A binder for this site on a DinB-like domain-containing protein from Bacillales faces a mixed surface, where aromatic side chains lie among histidines and charged groups. It has to cover the rings without leaving their polar neighbours buried and unpaired.

The target sequence is: MSEKEQLLSEYGEWIDRVKELADRDETLWSTPLAEGKWTVREVVCHIFRWDEYFFAEAIEKIARGEAPTSEHLNYDEFNENARDYAKASTTEDLVRQTIAAREQLIEAIRSMPEDVYDGDYTDKDGHPFKVAQFIKDFIWHDKHHLRQLELIG

The starting design is a helical minibinder of 91 residues: QLLISSEEEIFELFLKILKEQIKDYSDEDREYVLKVVNSPEFYELFMRFSNSFSSEEDLEDFADHFLQSVLSTNPEDFEYYLDRFFKILFN

Structure prediction before any mutation:
């Protein structure tokens, strides 16, 4: 199994965990992952909104032969806007959107020719963007929050 | 486990874990990693988010990923990487 195929398999594990969460009640979804931390709903939305951002500003563009337009944001503000979105979303809609956003990333990356996938890209601020590193960062990020979730049951 | 530790104790544990993980790295890579984690920028970000770590295992997994990411990043991009890494990934 290639590194790309292995990474995409791991990246897809989030979809399986969201499907499991979809069967849980609203009490769990409203539970903070730890005291003073975001709720399950907020963390799921947080991951969804970053998936949506990076699809639109990086992965879809690279797949089309264009340079990514991702940039250094006010990350705290972006994360707070994701929490506001979570409060306005039903669990059913959020689950559907989260799964669709991750599936979309995986399919776009899987469909890239090897030279596109392995390419050297520069984001809007002039900093390196590598598709493989992007996947590795967000696999770790998924697992970090999933470990928190396992602690609450 | 880490819930009762001070931020400084969590940082010291992280450094201990990190130093063990890099002991077989090249001198160049070890020097670069140690430069990054001893920087004021890293310390400030780590202290801000130290209560996100729930266990020593969590710190070990973080250290492993951090090392892979830092060694893939040129020193000139280091502040961009640190800000992105911590602020996207932690609350």
């Amino acid at each position: 199994m290639s590194e790309k195929e292995q990474l995409l398999s791991e990246y897809g594990e989030w979809i399986d965990r969201v499907k499991e969460l979809a069967d849980r009640d609203e009490t769990l979804w409203s539970t903070p992952l730890a005291e003073g931390k975001w709720t399950v709903r907020e963390v799921v939305c947080h991951i969804f909104r970053w998936d949506e951002y990076f699809f639109a500003e990086a992965i879809e563009k690279i797949a089309r032969g264009e340079a990514p337009t991702s940039e250094h944001l006010n990350y705290d503000e972006f994360n707070e806007n994701a929490r506001d979105y979570a409060k306005a979303s039903t669990t059913e809609d959020l689950v559907r959107q989260t799964i669709a956003a991750r599936e979309q990333l995986i399919e776009a990356i899987r469909s890239m020719p090897e030279d596109v996938y392995d390419g050297d890209y520069t984001d809007k601020d002039g900093h390196p963007f590598k598709v493989a590193q992007f996947i590795k960062d967000f696999i770790w990020h998924d697992k970090h929050h999933l470990r928190q979730l396992e602690l609450i049951g | 486990q880490l819930l009762i530790s001070s931020e400084e104790e969590i940082f010291e544990l992280f450094l201990k874990i990190l130093k063990e993980q890099i002991k077989d790295y090249s001198d160049e890579d070890r020097e670069y990693v140690l430069k990054v984690v001893n920087s004021p920028e890293f310390y400030e970000l780590f202290m801000r988010f130290s209560n996100s770590f729930s266990s020593e295992e969590d710190l070990e997994d973080f250290a492993d990923h951090f090392l892979q990411s830092v060694l893939s990043t040129n020193p000139e991009d280091f502040e961009y990487y640190l800000d992105r890494f911590f602020k996207i990934l932690f609350n």

All structures and binding effects described here are inferred by computation, and none is measured. Each variant is made from, and compared with, the best design so far, called the working design. Substitutions are always in the binder, which initially meets the target mainly through helices 4 and 5.

Variant F62H/R84M/K87R has much lower predicted affinity than the starting design. Beforehand, binder Phe62 in helix 4 rests on target Trp140, while Arg84 and Lys87 in binder helix 5 lie against target Tyr75. The variant cannot be placed reliably on the target, so contacts cannot show which substitution is responsible.

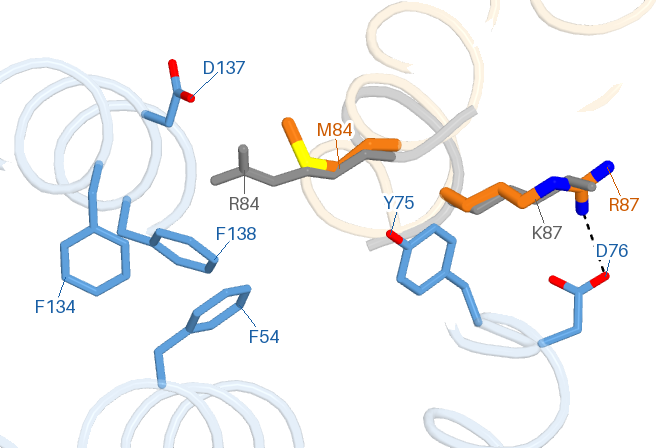
K87R and R84M near target Tyr75, Asp76 and Asp137, with old side chains in gray, new ones in orange and target residues in blue. In every panel, a dashed line is a polar contact in that particular model; the discussion ignores those that don't recur across predictions.

As a result of D77S/Y80R/L89I, all in helix 5, predicted affinity decreases. Binder Ser77 lacks the aspartate's hydrogen bond to target His127. Binder Arg80 still meets target His127 but loses the tyrosine's contact with His72 and hydrogen bond to Asp123. Binder Ile89 covers target Trp140 and His141 without the earlier backbone bond to His141. The lost hydrogen bonds may together account for the decline.

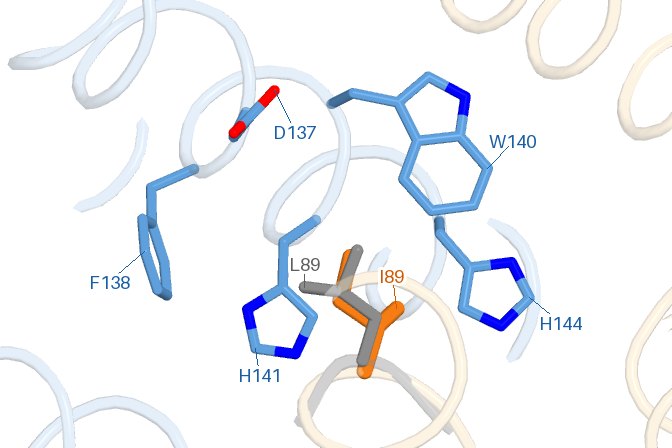
L89I beside target Phe138, Trp140 and His141.

Computed affinity after E7S/D61S is improved. Binder position 7, in helix 1, has no lasting target contact in either form. In helix 4, binder Asp61 forms a salt bridge with target Arg147, whereas Ser61 hydrogen bonds to both Arg147 and Trp140 of the target. A small hydroxyl may fit beside the indole better than a carboxylate, although an indirect effect of E7S is possible. Both substitutions enter the working design.

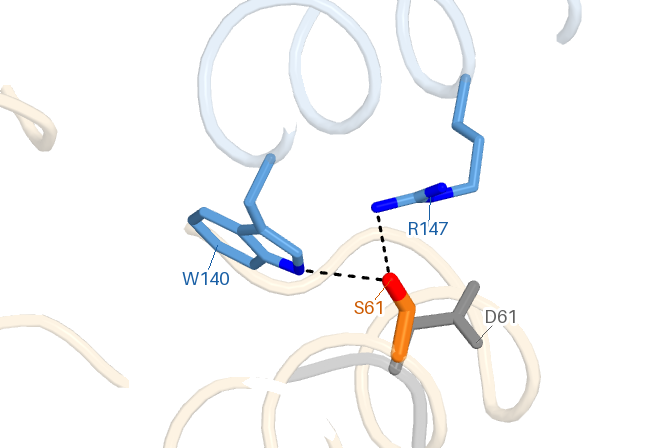
D61S with target Trp140 and Arg147.

Variant S52A/R84K/I88R falls far below the working design in predicted affinity. Binder position 52, in helix 3, remains peripheral, and binder Lys84 loses the arginine's salt bridge to target Asp123. Binder Ile88 sits in an aromatic pocket formed by target Trp50, Phe54, Tyr75 and Phe138. Arginine there pairs with target Asp137 but leaves Trp50 and Tyr75, suggesting that a charged group is a poor replacement for nonpolar packing.

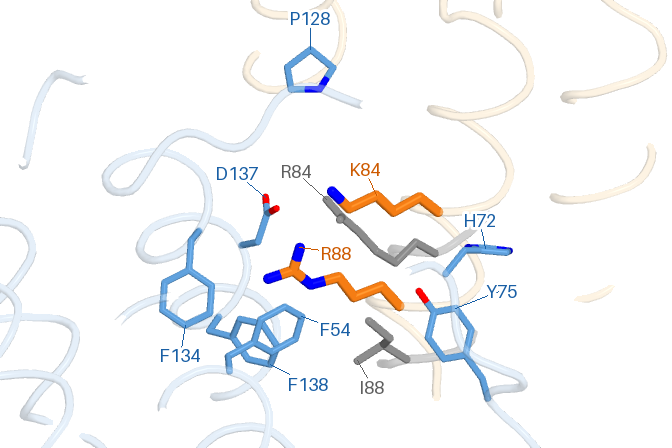
I88R and R84K among target Phe54, Tyr75, Asp137 and Phe138.

As a result of S52L/L89M/F90V, modelled affinity decreases. Binder Leu52 reaches target Lys37. Binder Met89 stays against target Phe138 and His141 but loses its backbone bond to the latter. Binder Val90 trades the phenylalanine's packing against target Trp140 and His144 for a backbone bond to His144, so valine may be too short to cover the tryptophan.

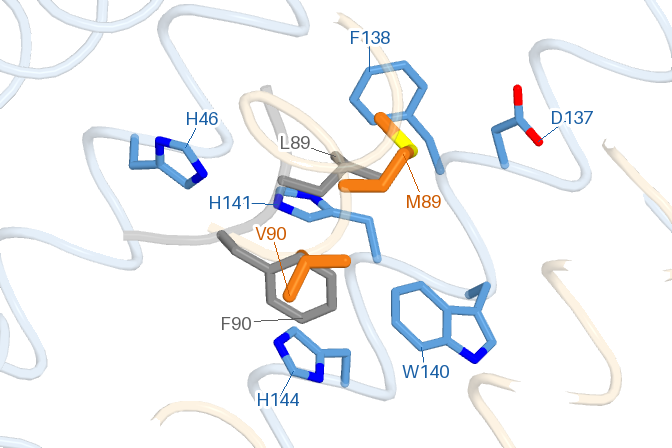
L89M and F90V near target Phe138, Trp140, His141 and His144.

Predicted affinity after S69T/K87F/L89S is reduced. Binder Thr69 preserves a hydrogen bond to target Gln133, and binder Phe87 stays on target Tyr75 without the backbone bond to Asn79. Binder Ser89 touches target Trp140 in place of Phe138 and His141. Removing leucine's nonpolar bulk is a plausible cost, but the whole binder also moves, which obscures individual effects.

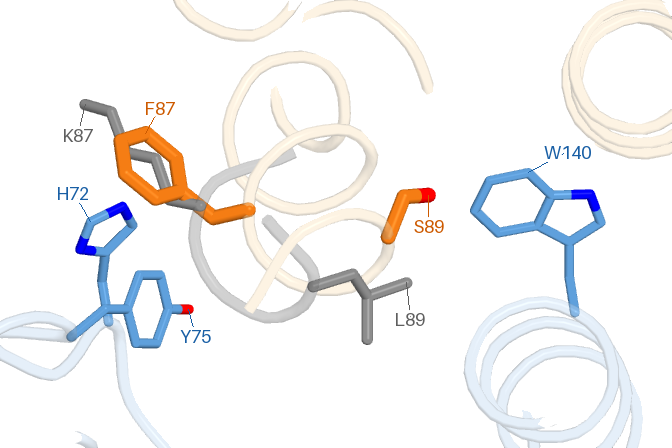
L89S and K87F with target His72, Tyr75 and Trp140, the old binder superimposed on the new pose.

Variant F62V/Y80L has sharply lower predicted affinity than the working design. Both aliphatic replacements keep their neighbours: target Trp140 for binder Val62, and target His72 and His127 for binder Leu80. Leucine, however, cannot reproduce the tyrosine's hydrogen bonds to target Asp123 and Asp125. Their loss and the removal of both aromatic rings could each contribute.

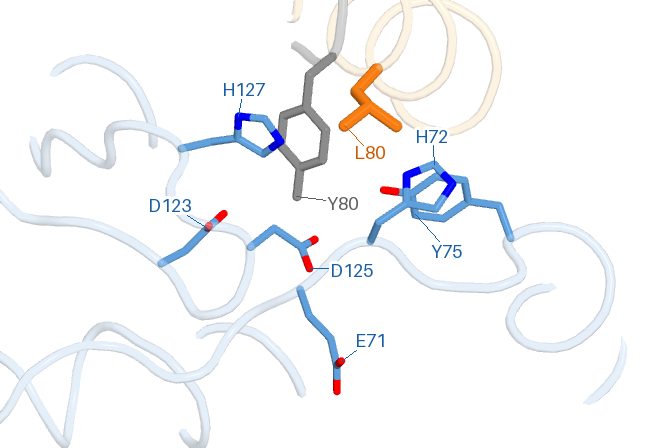
Y80L among target His72, Asp123, Asp125 and His127.

As a result of S52D/I88W, computed affinity decreases greatly. Binder Asp52 gains a salt bridge to target Lys37, while binder Asn51 loses its hydrogen bond to that lysine. Binder Trp88 contacts much of the aromatic pocket but loses target Trp50 and the backbone bond to target His46. The indole is probably too large to sit as isoleucine does.

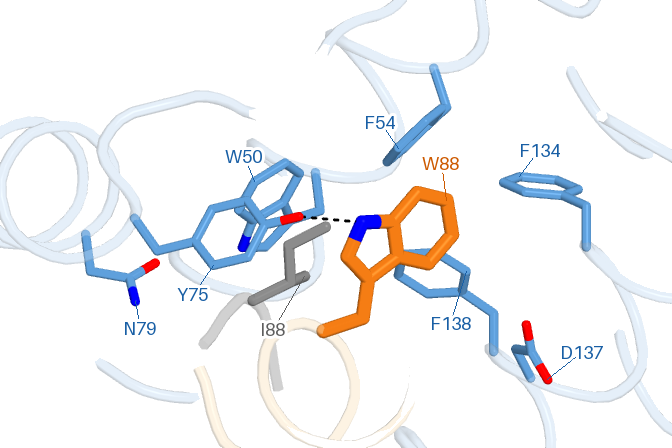
I88W with target Trp50, Phe54, Tyr75 and Phe138.

Expected affinity after S52K/D77N/Y81Q is reduced. Binder Lys52 brings a positive charge close to target Lys37, and binder Asn77 no longer hydrogen bonds to target His127. In helix 5, binder Gln81 bonds to the backbone of target Pro128, abandoning the tyrosine's partner, target Asp137. Charge repulsion and the lost pairings are both reasonable explanations.

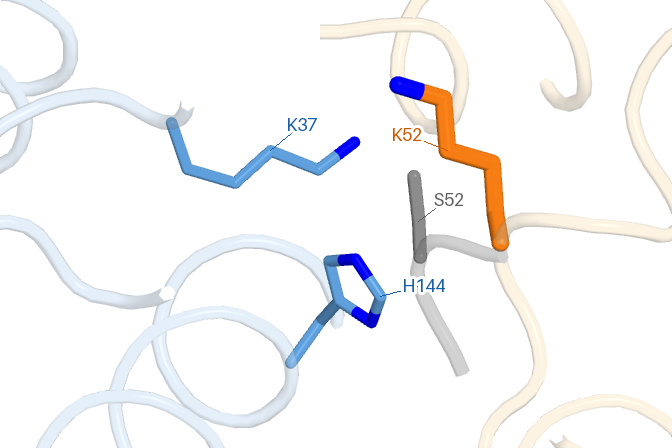
S52K near target Lys37 and His144.

Variant R48H/S69Y is predicted to bind much more weakly than the working design. In helix 3, binder His48 loses the arginine's salt bridge to target Asp76. In helix 4, binder Tyr69 leans on target Gln133 where serine forms a hydrogen bond. The binder changes position, perhaps to accommodate the ring, and its Gln68 also loses a bond to target Gln133.

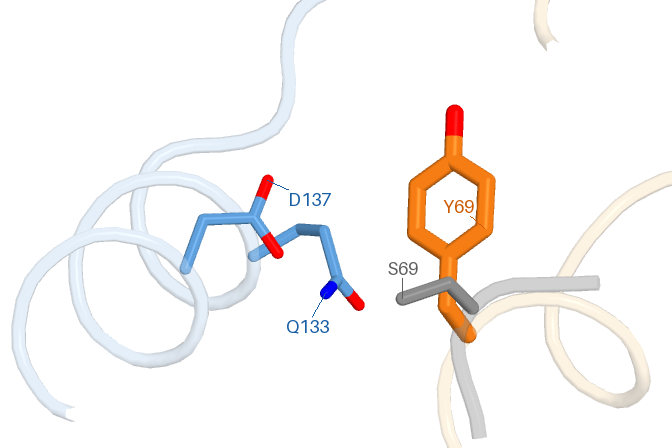
S69Y beside target Gln133 and Asp137.

As a result of S52T/K87F/I88Y, predicted affinity decreases. Binder Thr52 only grazes target His144, and binder Phe87 again keeps target Tyr75 but not Asn79. In a displaced pose, binder Tyr88 retains target Phe54 and Phe138 while losing Trp50, Tyr75 and the bond to His46. This is consistent with a pocket that accommodates large side chains poorly.

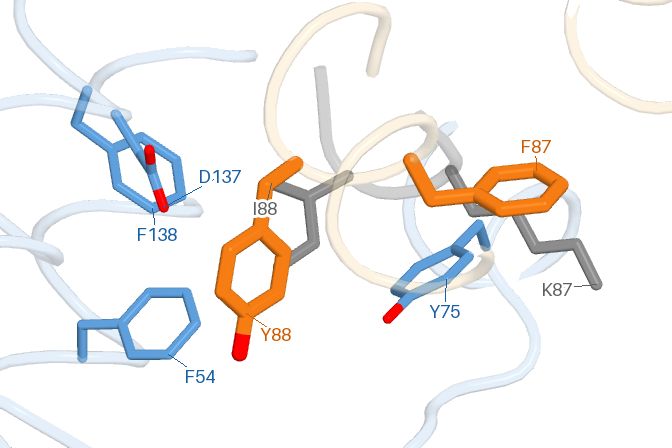
I88Y and K87F with target Phe54, Tyr75 and Phe138, the old binder superimposed on the new pose.

Modelled affinity after S61D/Y81N/N91Q is greatly reduced. Binder Asp61 recovers the salt bridge to target Arg147 at the expense of serine's side-chain bond to Trp140. Binder Asn81 fails to reach target Asp137. At the binder's C terminus, Gln91 makes only glancing contacts, whereas asparagine lies on target Trp38 and bonds through its backbone to target Lys37. Any of these changes could matter.

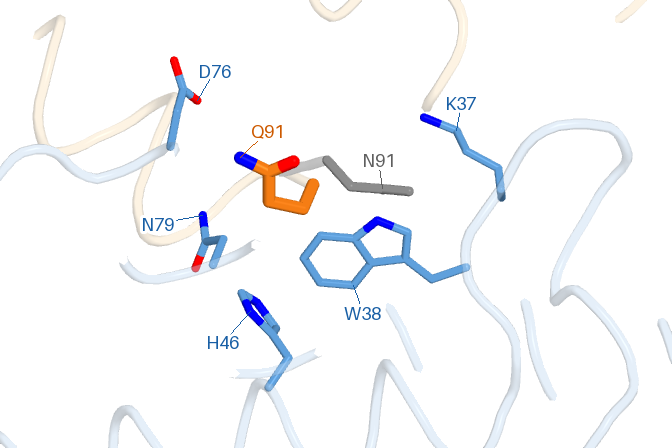
N91Q near target Lys37, Trp38, Asp76 and Asn79.

Variant D77L/F85Y has far lower computed affinity than the working design. Binder Leu77 keeps contact with target Pro128, but its side chain cannot hydrogen bond to His127. Also in helix 5, binder Phe85 lies against target Asp137 and Trp140, whereas Tyr85 merely brushes Asp137. There may be no room for the added hydroxyl, though its effect cannot be separated from that of D77L.

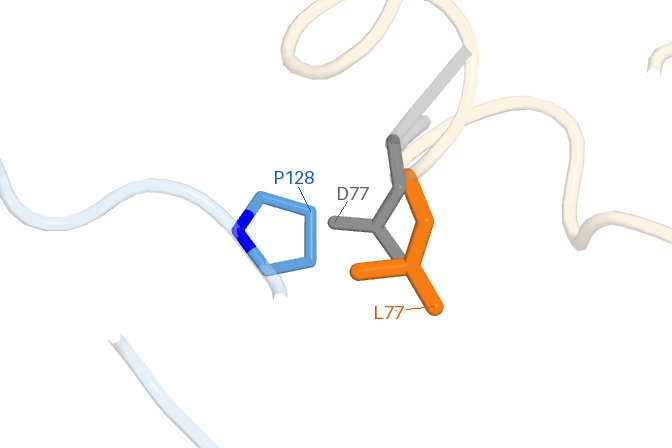
D77L beside target Pro128, the old binder superimposed on the new pose.

As a result of K87E/I88V/F90L, predicted affinity increases. Binder Glu87 still lies on target Tyr75, binder Val88 keeps target Trp50, Tyr75 and Phe138, and binder Leu90 still covers target Trp140. Their contacts with target Asn79, His46, Phe54 and His144 disappear, as do several polar links elsewhere, while binder Leu89 gains target Asp137 and binder Asn91 bonds to target Asp76. Smaller side chains may let the end of helix 5 settle better, but the contacts do not clearly explain the gain. All three substitutions are carried forward.

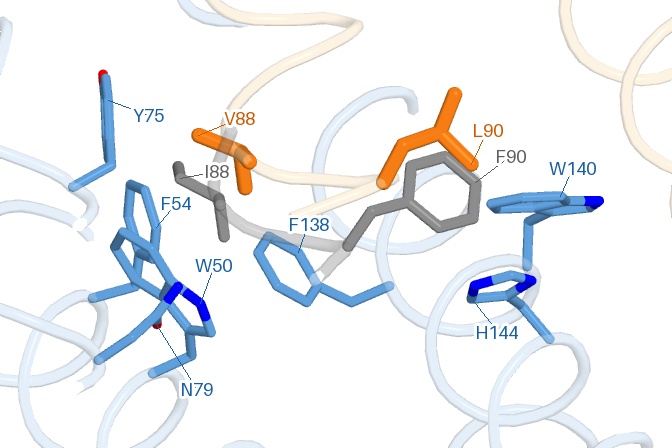
I88V and F90L among target Trp50, Tyr75, Phe138 and Trp140.

Predicted affinity after Y81F/R84Y/V88I is essentially unchanged. Binder Phe81 loses the hydrogen bond to target Asp137, while binder Tyr84 gains one and gives up the salt bridge to target Asp123, so the changes may offset each other. Binder Ile88 touches the same rings as valine. The working design stays as it is.

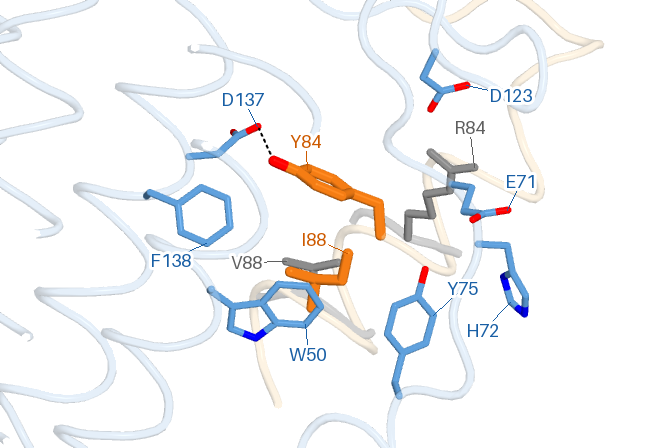
V88I and R84Y with target Trp50, Tyr75, Asp123 and Asp137.

Variant D58V/H65F/E76K shows a large drop in predicted affinity relative to the working design. In helix 4, binder Val58 forfeits a salt bridge to target Arg147 and a hydrogen bond to target His144. Binder Phe65 covers target Lys136, Asp137 and Trp140 as histidine does, but cannot hydrogen bond to Asp137. Binder position 76 has no persistent contact either way, so the lost polar pairings are the likelier cause.

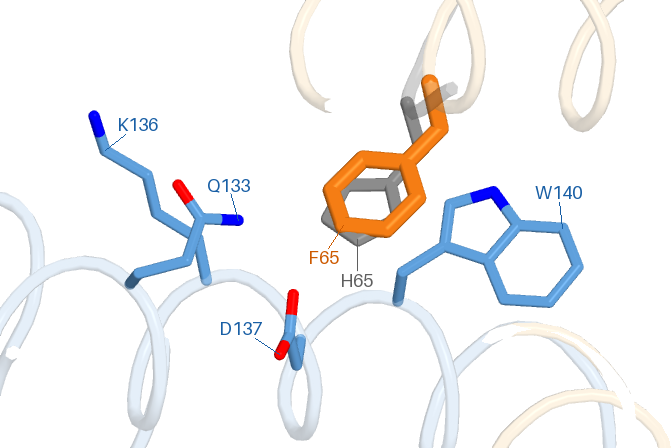
H65F against target Lys136, Asp137 and Trp140.

As a result of I17F/S26P/Y81R, computed affinity increases. Binder Arg81 replaces the tyrosine's hydrogen bond to target Asp137 with a salt bridge, which plausibly suits this acidic patch. Binder Arg84 gains a bond to target His127, and binder Ser72 takes over from Ser69 in bonding to target Gln133. Binder Phe17 in helix 1 and Pro26 in a loop make no stable target contact, but could act through the fold. All three substitutions are kept.

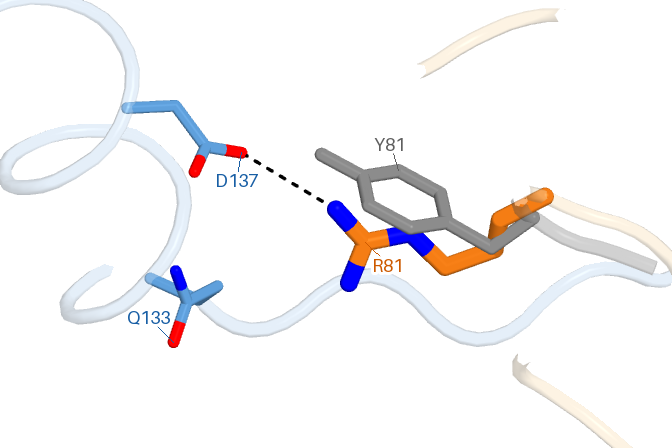
Y81R with target Gln133 and Asp137.

The best design overall carries E7S/I17F/S26P/D61S/Y81R/K87E/I88V/F90L and is predicted to bind far better than the starting design. Its sequence is: QLLISSSEEIFELFLKFLKEQIKDYPDEDREYVLKVVNSPEFYELFMRFSNSFSSEEDLESFADHFLQSVLSTNPEDFEYRLDRFFEVLLN

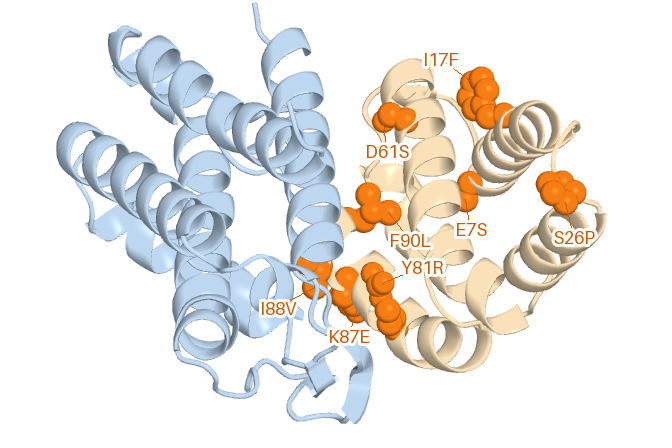
The final complex, with the target in pale blue, the binder in pale orange and side chains that differ from the start as orange spheres.

The predictions favor compact nonpolar packing surrounded by matched polar groups, although no substitution is tested alone. At the end of binder helix 5, they favor valine or isoleucine at position 88 against target Trp50, Tyr75 and Phe138, with Leu89 and Leu90 of the binder covering target Trp140. Earlier in that helix, the preferred design places Arg81 opposite target Asp137 and Arg84 opposite target Asp123 and Asp125, and keeps Asp77 and Tyr80 beside target Pro128 and His127. Along binder helix 4, it pairs Asp58 with target His144 and Arg147, Ser61 and Phe62 with target Trp140, His65 with target Asp137, and neutral polar side chains with target Gln133.

The predictions disfavor variants with a bulky or charged residue at binder position 88, a small side chain at 89 or 90, or a large ring at 69. They also disfavor those that remove the aromatic ring at binder position 62 or put nonpolar side chains in place of the hydrogen-bonding groups at 58, 65, 77 and 80.